# Designing a minibinder against a DUF4186 protein

The target is a DUF4186 domain-containing protein from Pseudomonadota.

Target sequence: MTRLPAREVNVKPTEQCWQRLQTSPFRARFRLNTHDAAYLHAKGLPQVLAHAREFIARRLAAAHPANDGKQTPMRGHPVFVAQHATATCCRGCLEKWHGIPRGVPLSPAQQAYSVEMIALWLQRRAPAAPAPAPAPAAPQQLELLPPGGRER

Starting binder: GKEEVKMALDFIDEFPDDEILYFLLYNKKGKKLLDKKLSAKEARKFIEEEAKKGDLLVELEYSAQ

The two are predicted to dock like this:
Amino acid sequence: MTRLPAREVNVKPTEQCWQRLQTSPFRARFRLNTHDAAYLHAKGLPQVLAHAREFIARRLAAAHPANDGKQTPMRGHPVFVAQHATATCCRGCLEKWHGIPRGVPLSPAQQAYSVEMIALWLQRRAPAAPAPAPAPAAPQQLELLPPGGRER
Amino acid sequence: GKEEVKMALDFIDEFPDDEILYFLLYNKKGKKLLDKKLSAKEARKFIEEEAKKGDLLVELEYSAQ
């Protein structure tokens, strides 16, 4: 008699944290808006995850990230929303939720884990592809709100 | 508005009172209300007082170092 899915008896670390995140009022509330969802559908998940790898490496991987206090923007890319939803948005959140210590550079494995969390959230929270919609009014956001979250 | 205030307070509640958090807060008119690091305890007090004054948070950036 084999244990039905012996390899699946242990929940993967990303799945364990996913379940914990759903109990947080703050983390569970995040959703993609229509502009971010359209961007994700237009670019496709592989390219959006390539952006995620770049953001993690550039903004978070250093032992002491250069953007003191401003590590991940709140908007301007679907990855940023996913980072806040999965607590991969700042070094303090990485430590609290994922046990990844601050003050030490992120290892390649820790970076890959962070991207895996982002991918999981995007896959589970991206809306189904709707019928084609009009082009988004992206320039409008640049004129109406502070650009605090835009990629540089 | 009330949702942004609730989001900010929910974020703060993830941390102990002495955790140092960064907040960047704007009101509806684009006035910067906060742009600094402070303890979770201090941040909660500031946000609760601004909500009582009727100041509406429109945008929130935050992190834990």

Nothing here has been assayed: every structure and every effect on binding is a model's prediction.

## 1. L56I/E61F

The binder's loop residue L56 has no steady target contact, while E61, on its third strand, rests against target M74. Can we make L56I/E61F without losing binding? No, predicted binding drops sharply, so the starting sequence remains our working design.

I56 stays out of contact, and F61 meets target F26 and M74. The binder shifts: its Y62 leaves those two residues for target G69, and its S63 loses a hydrogen bond to that glycine's backbone. The new ring may displace its neighbour, though neither change is tested alone.

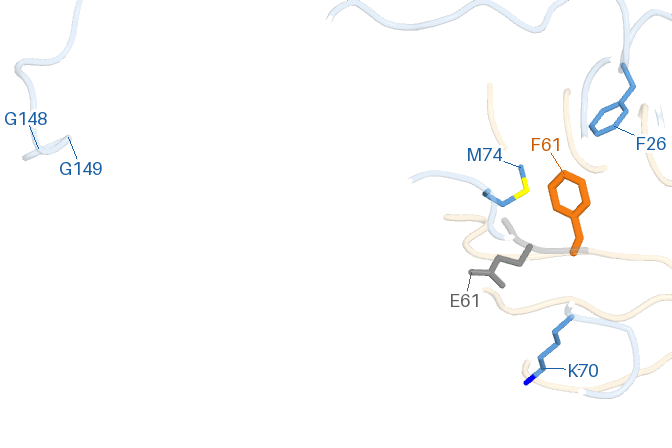
E61F near target F26, K70 and M74, with the old side chain gray, the new one orange and target residues blue. The close-ups each come from a single predicted structure, whose polar contacts are dashed; the text follows the consensus of the predictions, so the two can differ.

## 2. E14S/K37Y

E14, on the binder's first helix, hydrogen-bonds to target S24, K96 and W97 and forms a salt bridge with R27. K37, on the binder's second strand, pairs with target D68. Is binding preserved, improved or reduced after E14S/K37Y? Greatly reduced, the model predicts.

The mutant cannot be placed reliably on the target. Two salt-bridging residues go at once, so this result cannot tell us which matters.

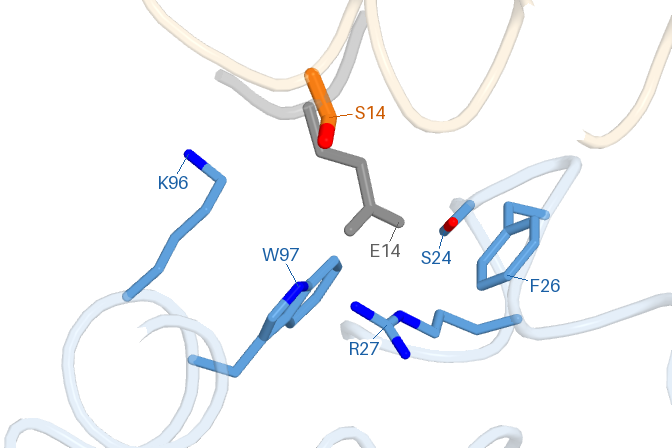
E14S laid onto the earlier pose, beside target S24, R27, K96 and W97.

## 3. K37I

Now only binder K37, the partner of target D68, changes. Is K37I bad news for binding? No, it is neutral news: predicted binding is about the same, and the working design stands.

Isoleucine only grazes target D68. The salt bridge looks dispensable, which turns suspicion toward E14S in the previous mutant.

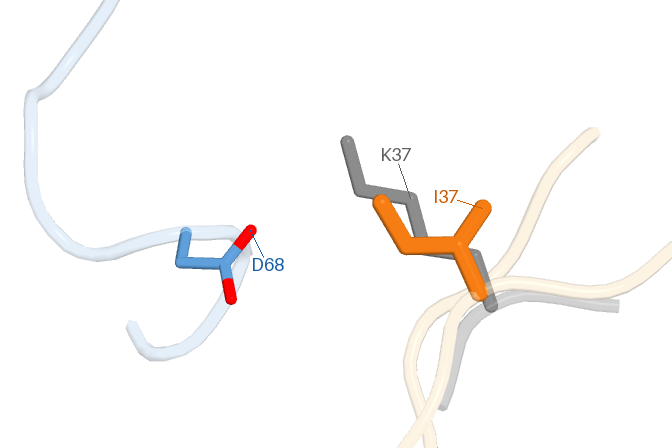
K37I beside target D68.

## 4. E3S/D10S

In the binder's first helix, E3 brushes target R29, while D10 forms a salt bridge with that arginine and lies against target P25 and F26. If the binder carried E3S/D10S, would binding get stronger? No, it is predicted to weaken greatly.

S3 still brushes the arginine, but S10 keeps only target F26, and binder A64 loses its backbone hydrogen bond to target G92. Position 10 gives up more, though the pair does not isolate it.

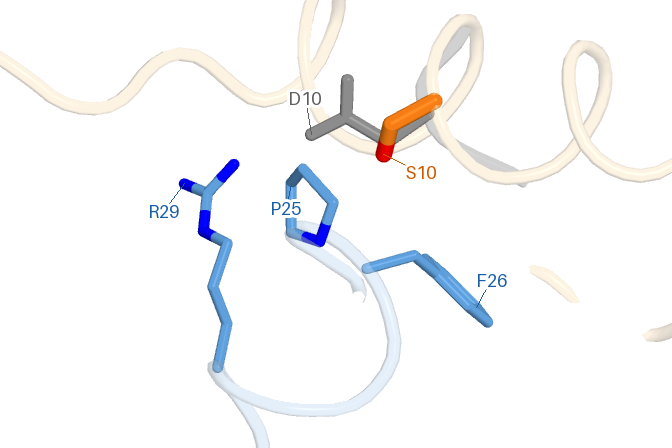
D10S with target P25, F26 and R29.

## 5. K6D

K6, in the same binder helix, lies against target R29, putting two positive charges together. Can we order K6D without worrying? Yes, predicted binding holds steady, though the change is not carried forward.

Aspartate hardly reaches the arginine, and binder Q65 loses a backbone hydrogen bond to target R102. No salt bridge forms, which may be why reversing the charge earns nothing.

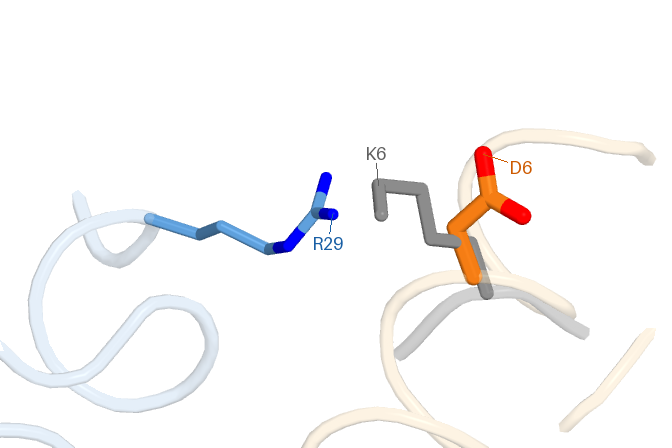
K6D beside target R29.

## 6. F15G

Binder F15, in the loop after that helix, leans on target K96. Does F15G preserve, improve or reduce binding? It reduces predicted binding severely.

The model finds no dependable arrangement for the complex. Glycine removes a ring that can cover lysine's hydrocarbon stem and also loosens the backbone; either could contribute.

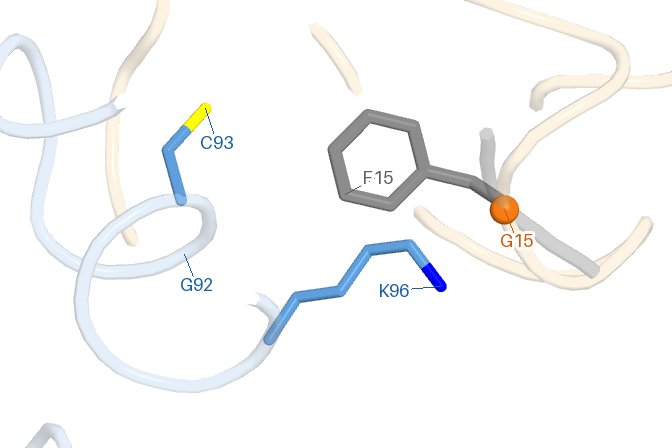
F15G laid onto the earlier pose, near target G92, C93 and K96.

## 7. F15Y

F15Y adds just a hydroxyl to the binder ring that meets target K96. Is that bad news? Yes, predicted binding suffers, though less than with glycine.

Tyrosine keeps the lysine contact, while binder E61 loses touch with target M74. The contacts offer no clear explanation, but the site may prefer a wholly nonpolar ring.

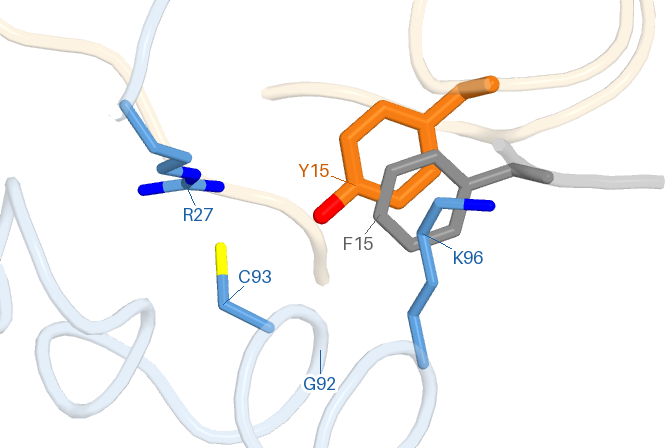
F15Y among target R27, G92, C93 and K96.

## 8. K37N/Y62V

Binder K37 pairs with target D68, and Y62, on the binder's third strand, sits against target F26 and M74. Would K37N/Y62V make binding stronger? Yes, it is predicted to, and this mutant becomes the working design.

N37 has no lasting contact, and V62 lightly touches target F26, M74 and H84. Lighter contact does not explain a gain, but valine favors strands and may fit this nonpolar patch more easily. This pair alone cannot assign the credit.

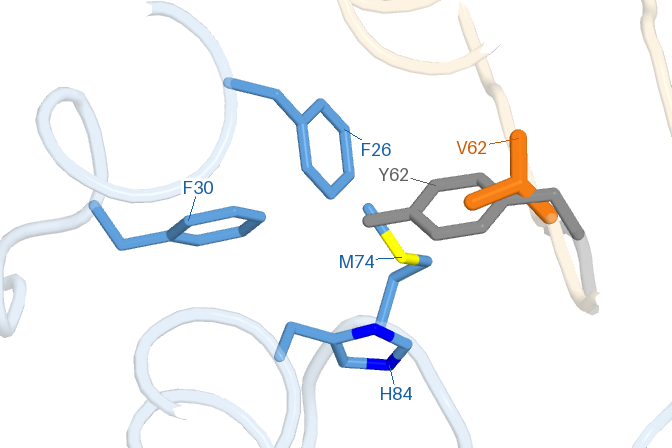
Y62V among target F26, F30, M74 and H84.

## 9. E14Q

Binder E14 still ties together target S24, R27, K96 and W97. Can we safely order E14Q, which keeps nearly the same shape? No, expected binding falls steeply.

No trustworthy pose emerges. Glutamine can hydrogen-bond but carries no charge, so the salt bridge to target R27 is probably central to this site.

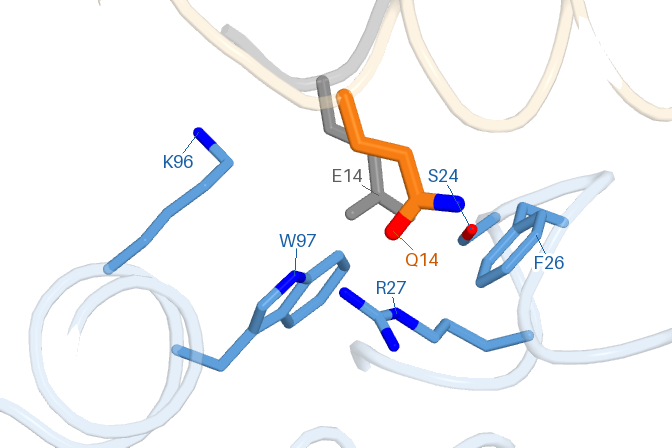
E14Q laid onto the earlier pose, beside target S24, R27, K96 and W97.

## 10. E19S

E19, in a binder loop, makes a salt bridge with target R102. Is binding preserved, improved or reduced following E19S? Reduced, and by a wide margin in the prediction.

Serine finds no steady partner and the binder shifts. Its E14 now leans on target R27 instead of K96, and its Y22 leaves target G69. The lost bridge seems to help set the binder's orientation.

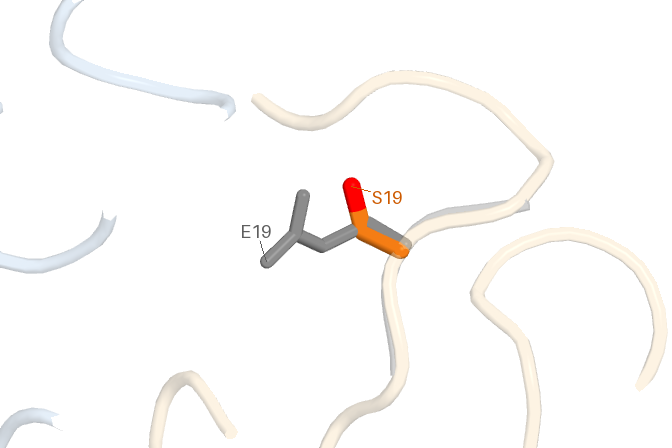
E19S with the old binder laid onto the new pose and no target residue close enough to draw.

## 11. N37K

Binder N37 has no steady contact, and N37K restores the original lysine. Does going back spell trouble? No, computed binding barely moves, and the working design keeps N37.

The salt bridge to target D68 returns without apparent benefit. Since this mutant differs from the start only by Y62V, valine appears responsible for the gain in mutant 8.

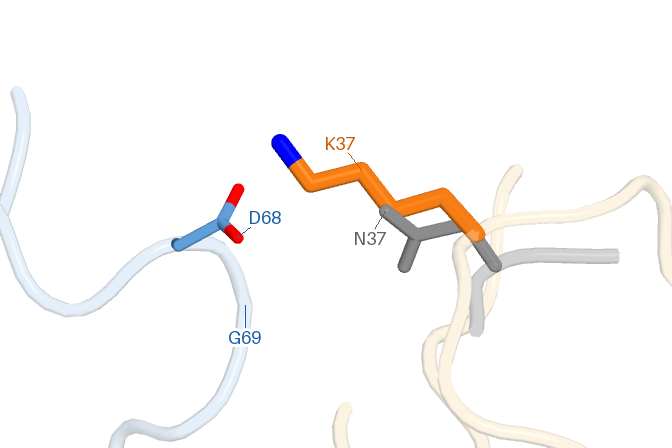
N37K beside target D68 and G69.

## 12. M7I

M7, on the binder's first helix, nestles against target F26, R29 and F30. If the binder carried M7I, would it hold more tightly? No, the model expects a weaker hold.

Isoleucine keeps target F26 and R29 but misses F30. Methionine's longer, flexible chain probably reaches where a branched one cannot.

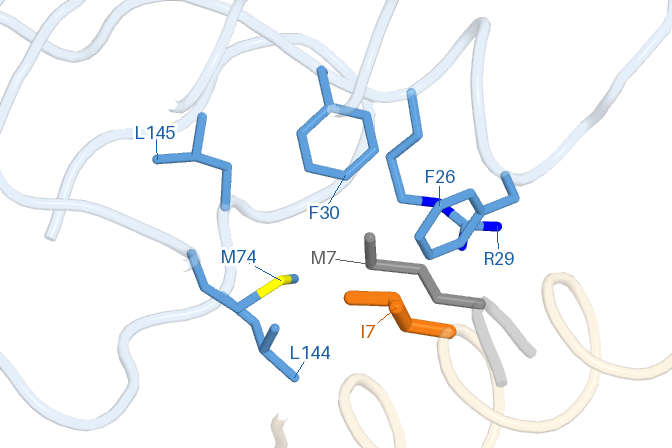
M7I among target F26, R29, F30 and M74.

## 13. E59F

E59, on the binder's third strand, pairs with target R75 in the starting design but only skims it in the working design. Can we order E59F without fear of losing binding? Yes, predicted binding improves, and E59F joins K37N/Y62V in the working design.

F59 makes a backbone hydrogen bond to target R75, and binder L60 bonds backbone to backbone with target M74. Binder M7 trades target F30 for M74, and binder E61 trades target M74 for K70. The gain plausibly comes from better seating of the strand. Contact with target F30 is evidently replaceable.

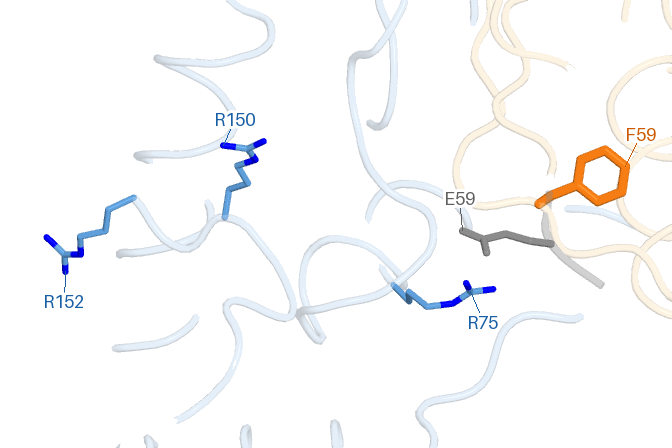
E59F with target R75, R150 and R152.

## 14. E4Q/E14Y

On the binder's first helix, E4 just brushes target R75, whereas E14 engages target S24, R27, K96 and W97. Does E4Q/E14Y leave binding intact, raise it or lower it? It lowers predicted binding drastically.

The model cannot settle on a placement. The changes are not separated here, but E14Q has already shown that losing this glutamate can suffice.

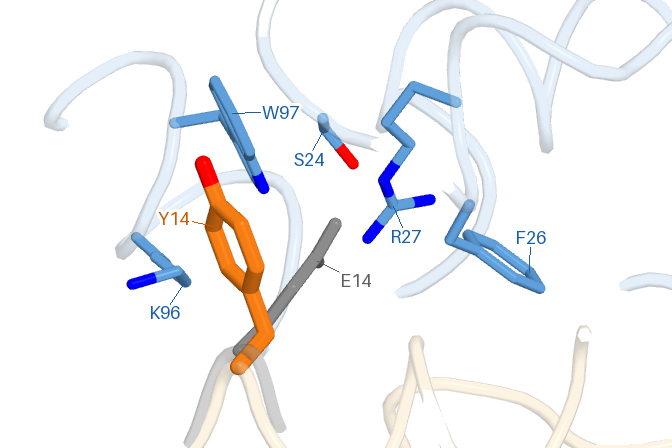
E14Y laid onto the earlier pose, beside target S24, R27, K96 and W97.

## 15. N37K/Q65N

Binder N37 now grazes target G69. The binder's terminal Q65 hydrogen-bonds to target G69, Q71 and R102. Is N37K/Q65N bad news? Yes, modelled binding declines.

K37 pairs with target D68, and N65 bonds to target D68, G69 and Q71 but not R102. The backbone bonds from binder F59 and L60 disappear, which may explain the decline. N37K's earlier neutrality points toward Q65N, although that test lacks F59.

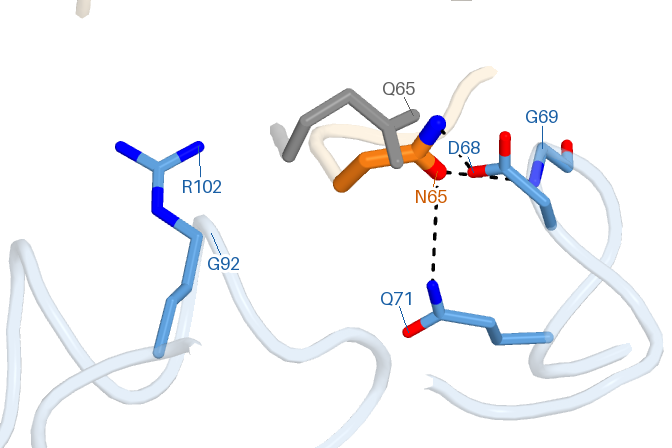
Q65N among target D68, G69, Q71 and R102.

## 16. A64S/Q65K

Binder A64 ends the third strand, touching target G92 and bonding to its backbone, while binder Q65 engages target G69, Q71 and R102. Would A64S/Q65K strengthen binding? No, it weakens in the prediction.

S64 keeps target G92 and adds a backbone bond to Q71. K65 exchanges glutamine's contacts for a salt bridge to target D68. That may be a poor trade, although serine could share the blame.

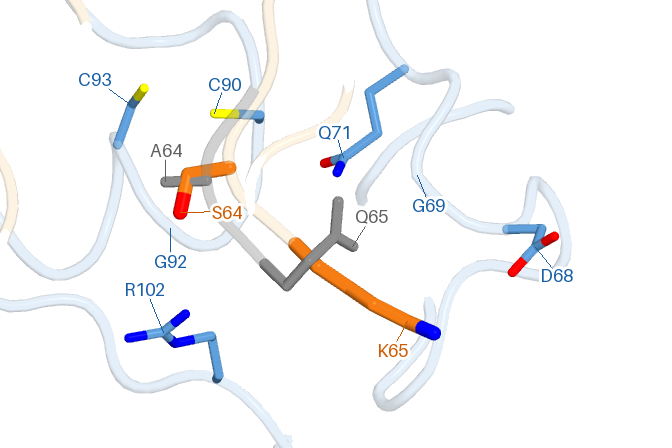
A64S/Q65K among target D68, G69, Q71, G92 and R102.

## 17. F15R/Y22P

Binder F15 rests on target K96, and Y22, in the binder's first strand, covers target G69 and K70. Is binding preserved, improved or reduced with F15R/Y22P? Heavily reduced, according to the model.

There is no reliable complex to inspect. Arginine would bring positive charge near the target's lysine, and proline could disrupt the strand; either might be enough.

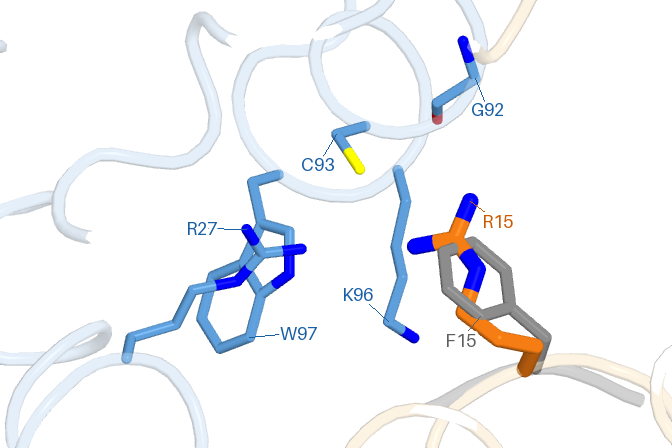
F15R laid onto the earlier pose, near target R27, C93, K96 and W97.

## 18. S63T/A64P

On the binder's third strand, S63 bonds to the backbone of target G69 and touches C90, while binder A64 bonds to target G92. Can we order S63T/A64P and keep binding? No, a large loss is predicted.

The binder's placement becomes uncertain. Proline lacks a backbone amide hydrogen, and threonine adds bulk to a possibly tight space, but we cannot separate their effects.

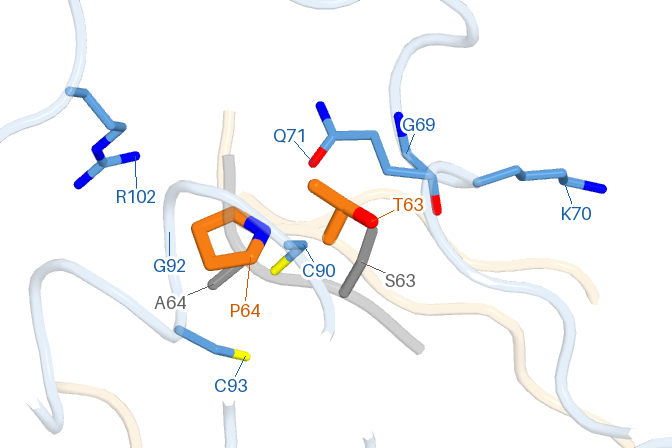
S63T/A64P among target G69, Q71, C90 and G92.

## 19. E14D

E14D shortens the binder's link to target S24, R27, K96 and W97 by one carbon while keeping its charge. Would binding get stronger? No, it is predicted to be far weaker.

Aspartate keeps hydrogen bonds to target S24 and K96 but loses R27 and W97. The backbone bonds from binder F59 and L60 go too. This position appears to need reach as well as charge.

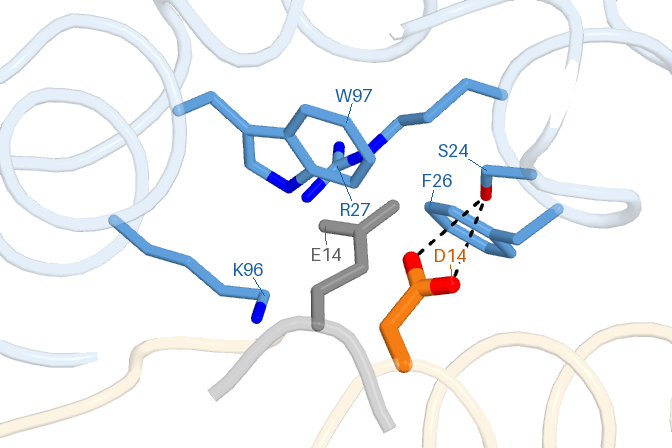
E14D beside target S24, R27, K96 and W97.

## What does this target want from a binder?

The best design carries K37N/E59F/Y62V and is predicted to bind far better than the start, with a confidently modelled interface.

Final binder: GKEEVKMALDFIDEFPDDEILYFLLYNKKGKKLLDKNLSAKEARKFIEEEAKKGDLLVFLEVSAQ

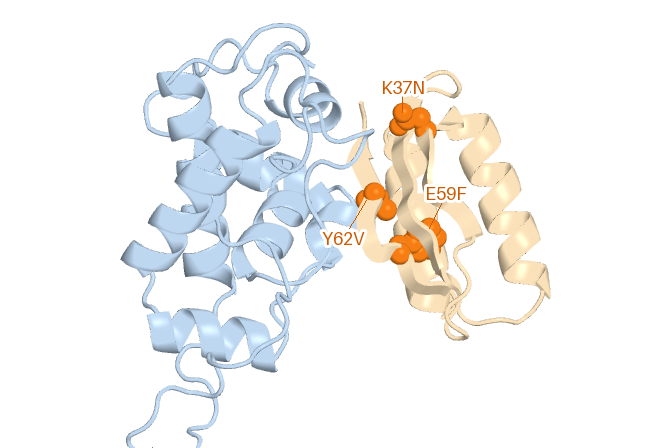
The final complex, with the target pale blue, the binder pale orange and the side chains that differ from the start as orange spheres.

Along the binder's first helix and the following loop, the predictions most clearly favor glutamate at 14, charged and long enough to reach target R27 and W97. They also favor phenylalanine at 15 against target K96, glutamate at 19 facing target R102, and flexible methionine at 7. Binder D10 is probably worth keeping. Binder F11 contacts target F26 and C93 but is never varied.

Along the binder's third strand, they favor compact valine at 62 against target F26 and M74, and phenylalanine at 59, which comes with backbone bonds to target M74 and R75. Paired changes give more tentative support to the binder's small S63 and A64, its hydrogen-bonding Q65 and, on the first strand, its aromatic Y22.

The predictions argue against shortening or neutralizing binder E14, replacing F15 or E19, and probably putting proline in the contacting strands. Charge matters selectively: the bridges to target R27 and R102 appear important, while pairing with target D68 or reversing the charge at binder position 6 brings no predicted gain.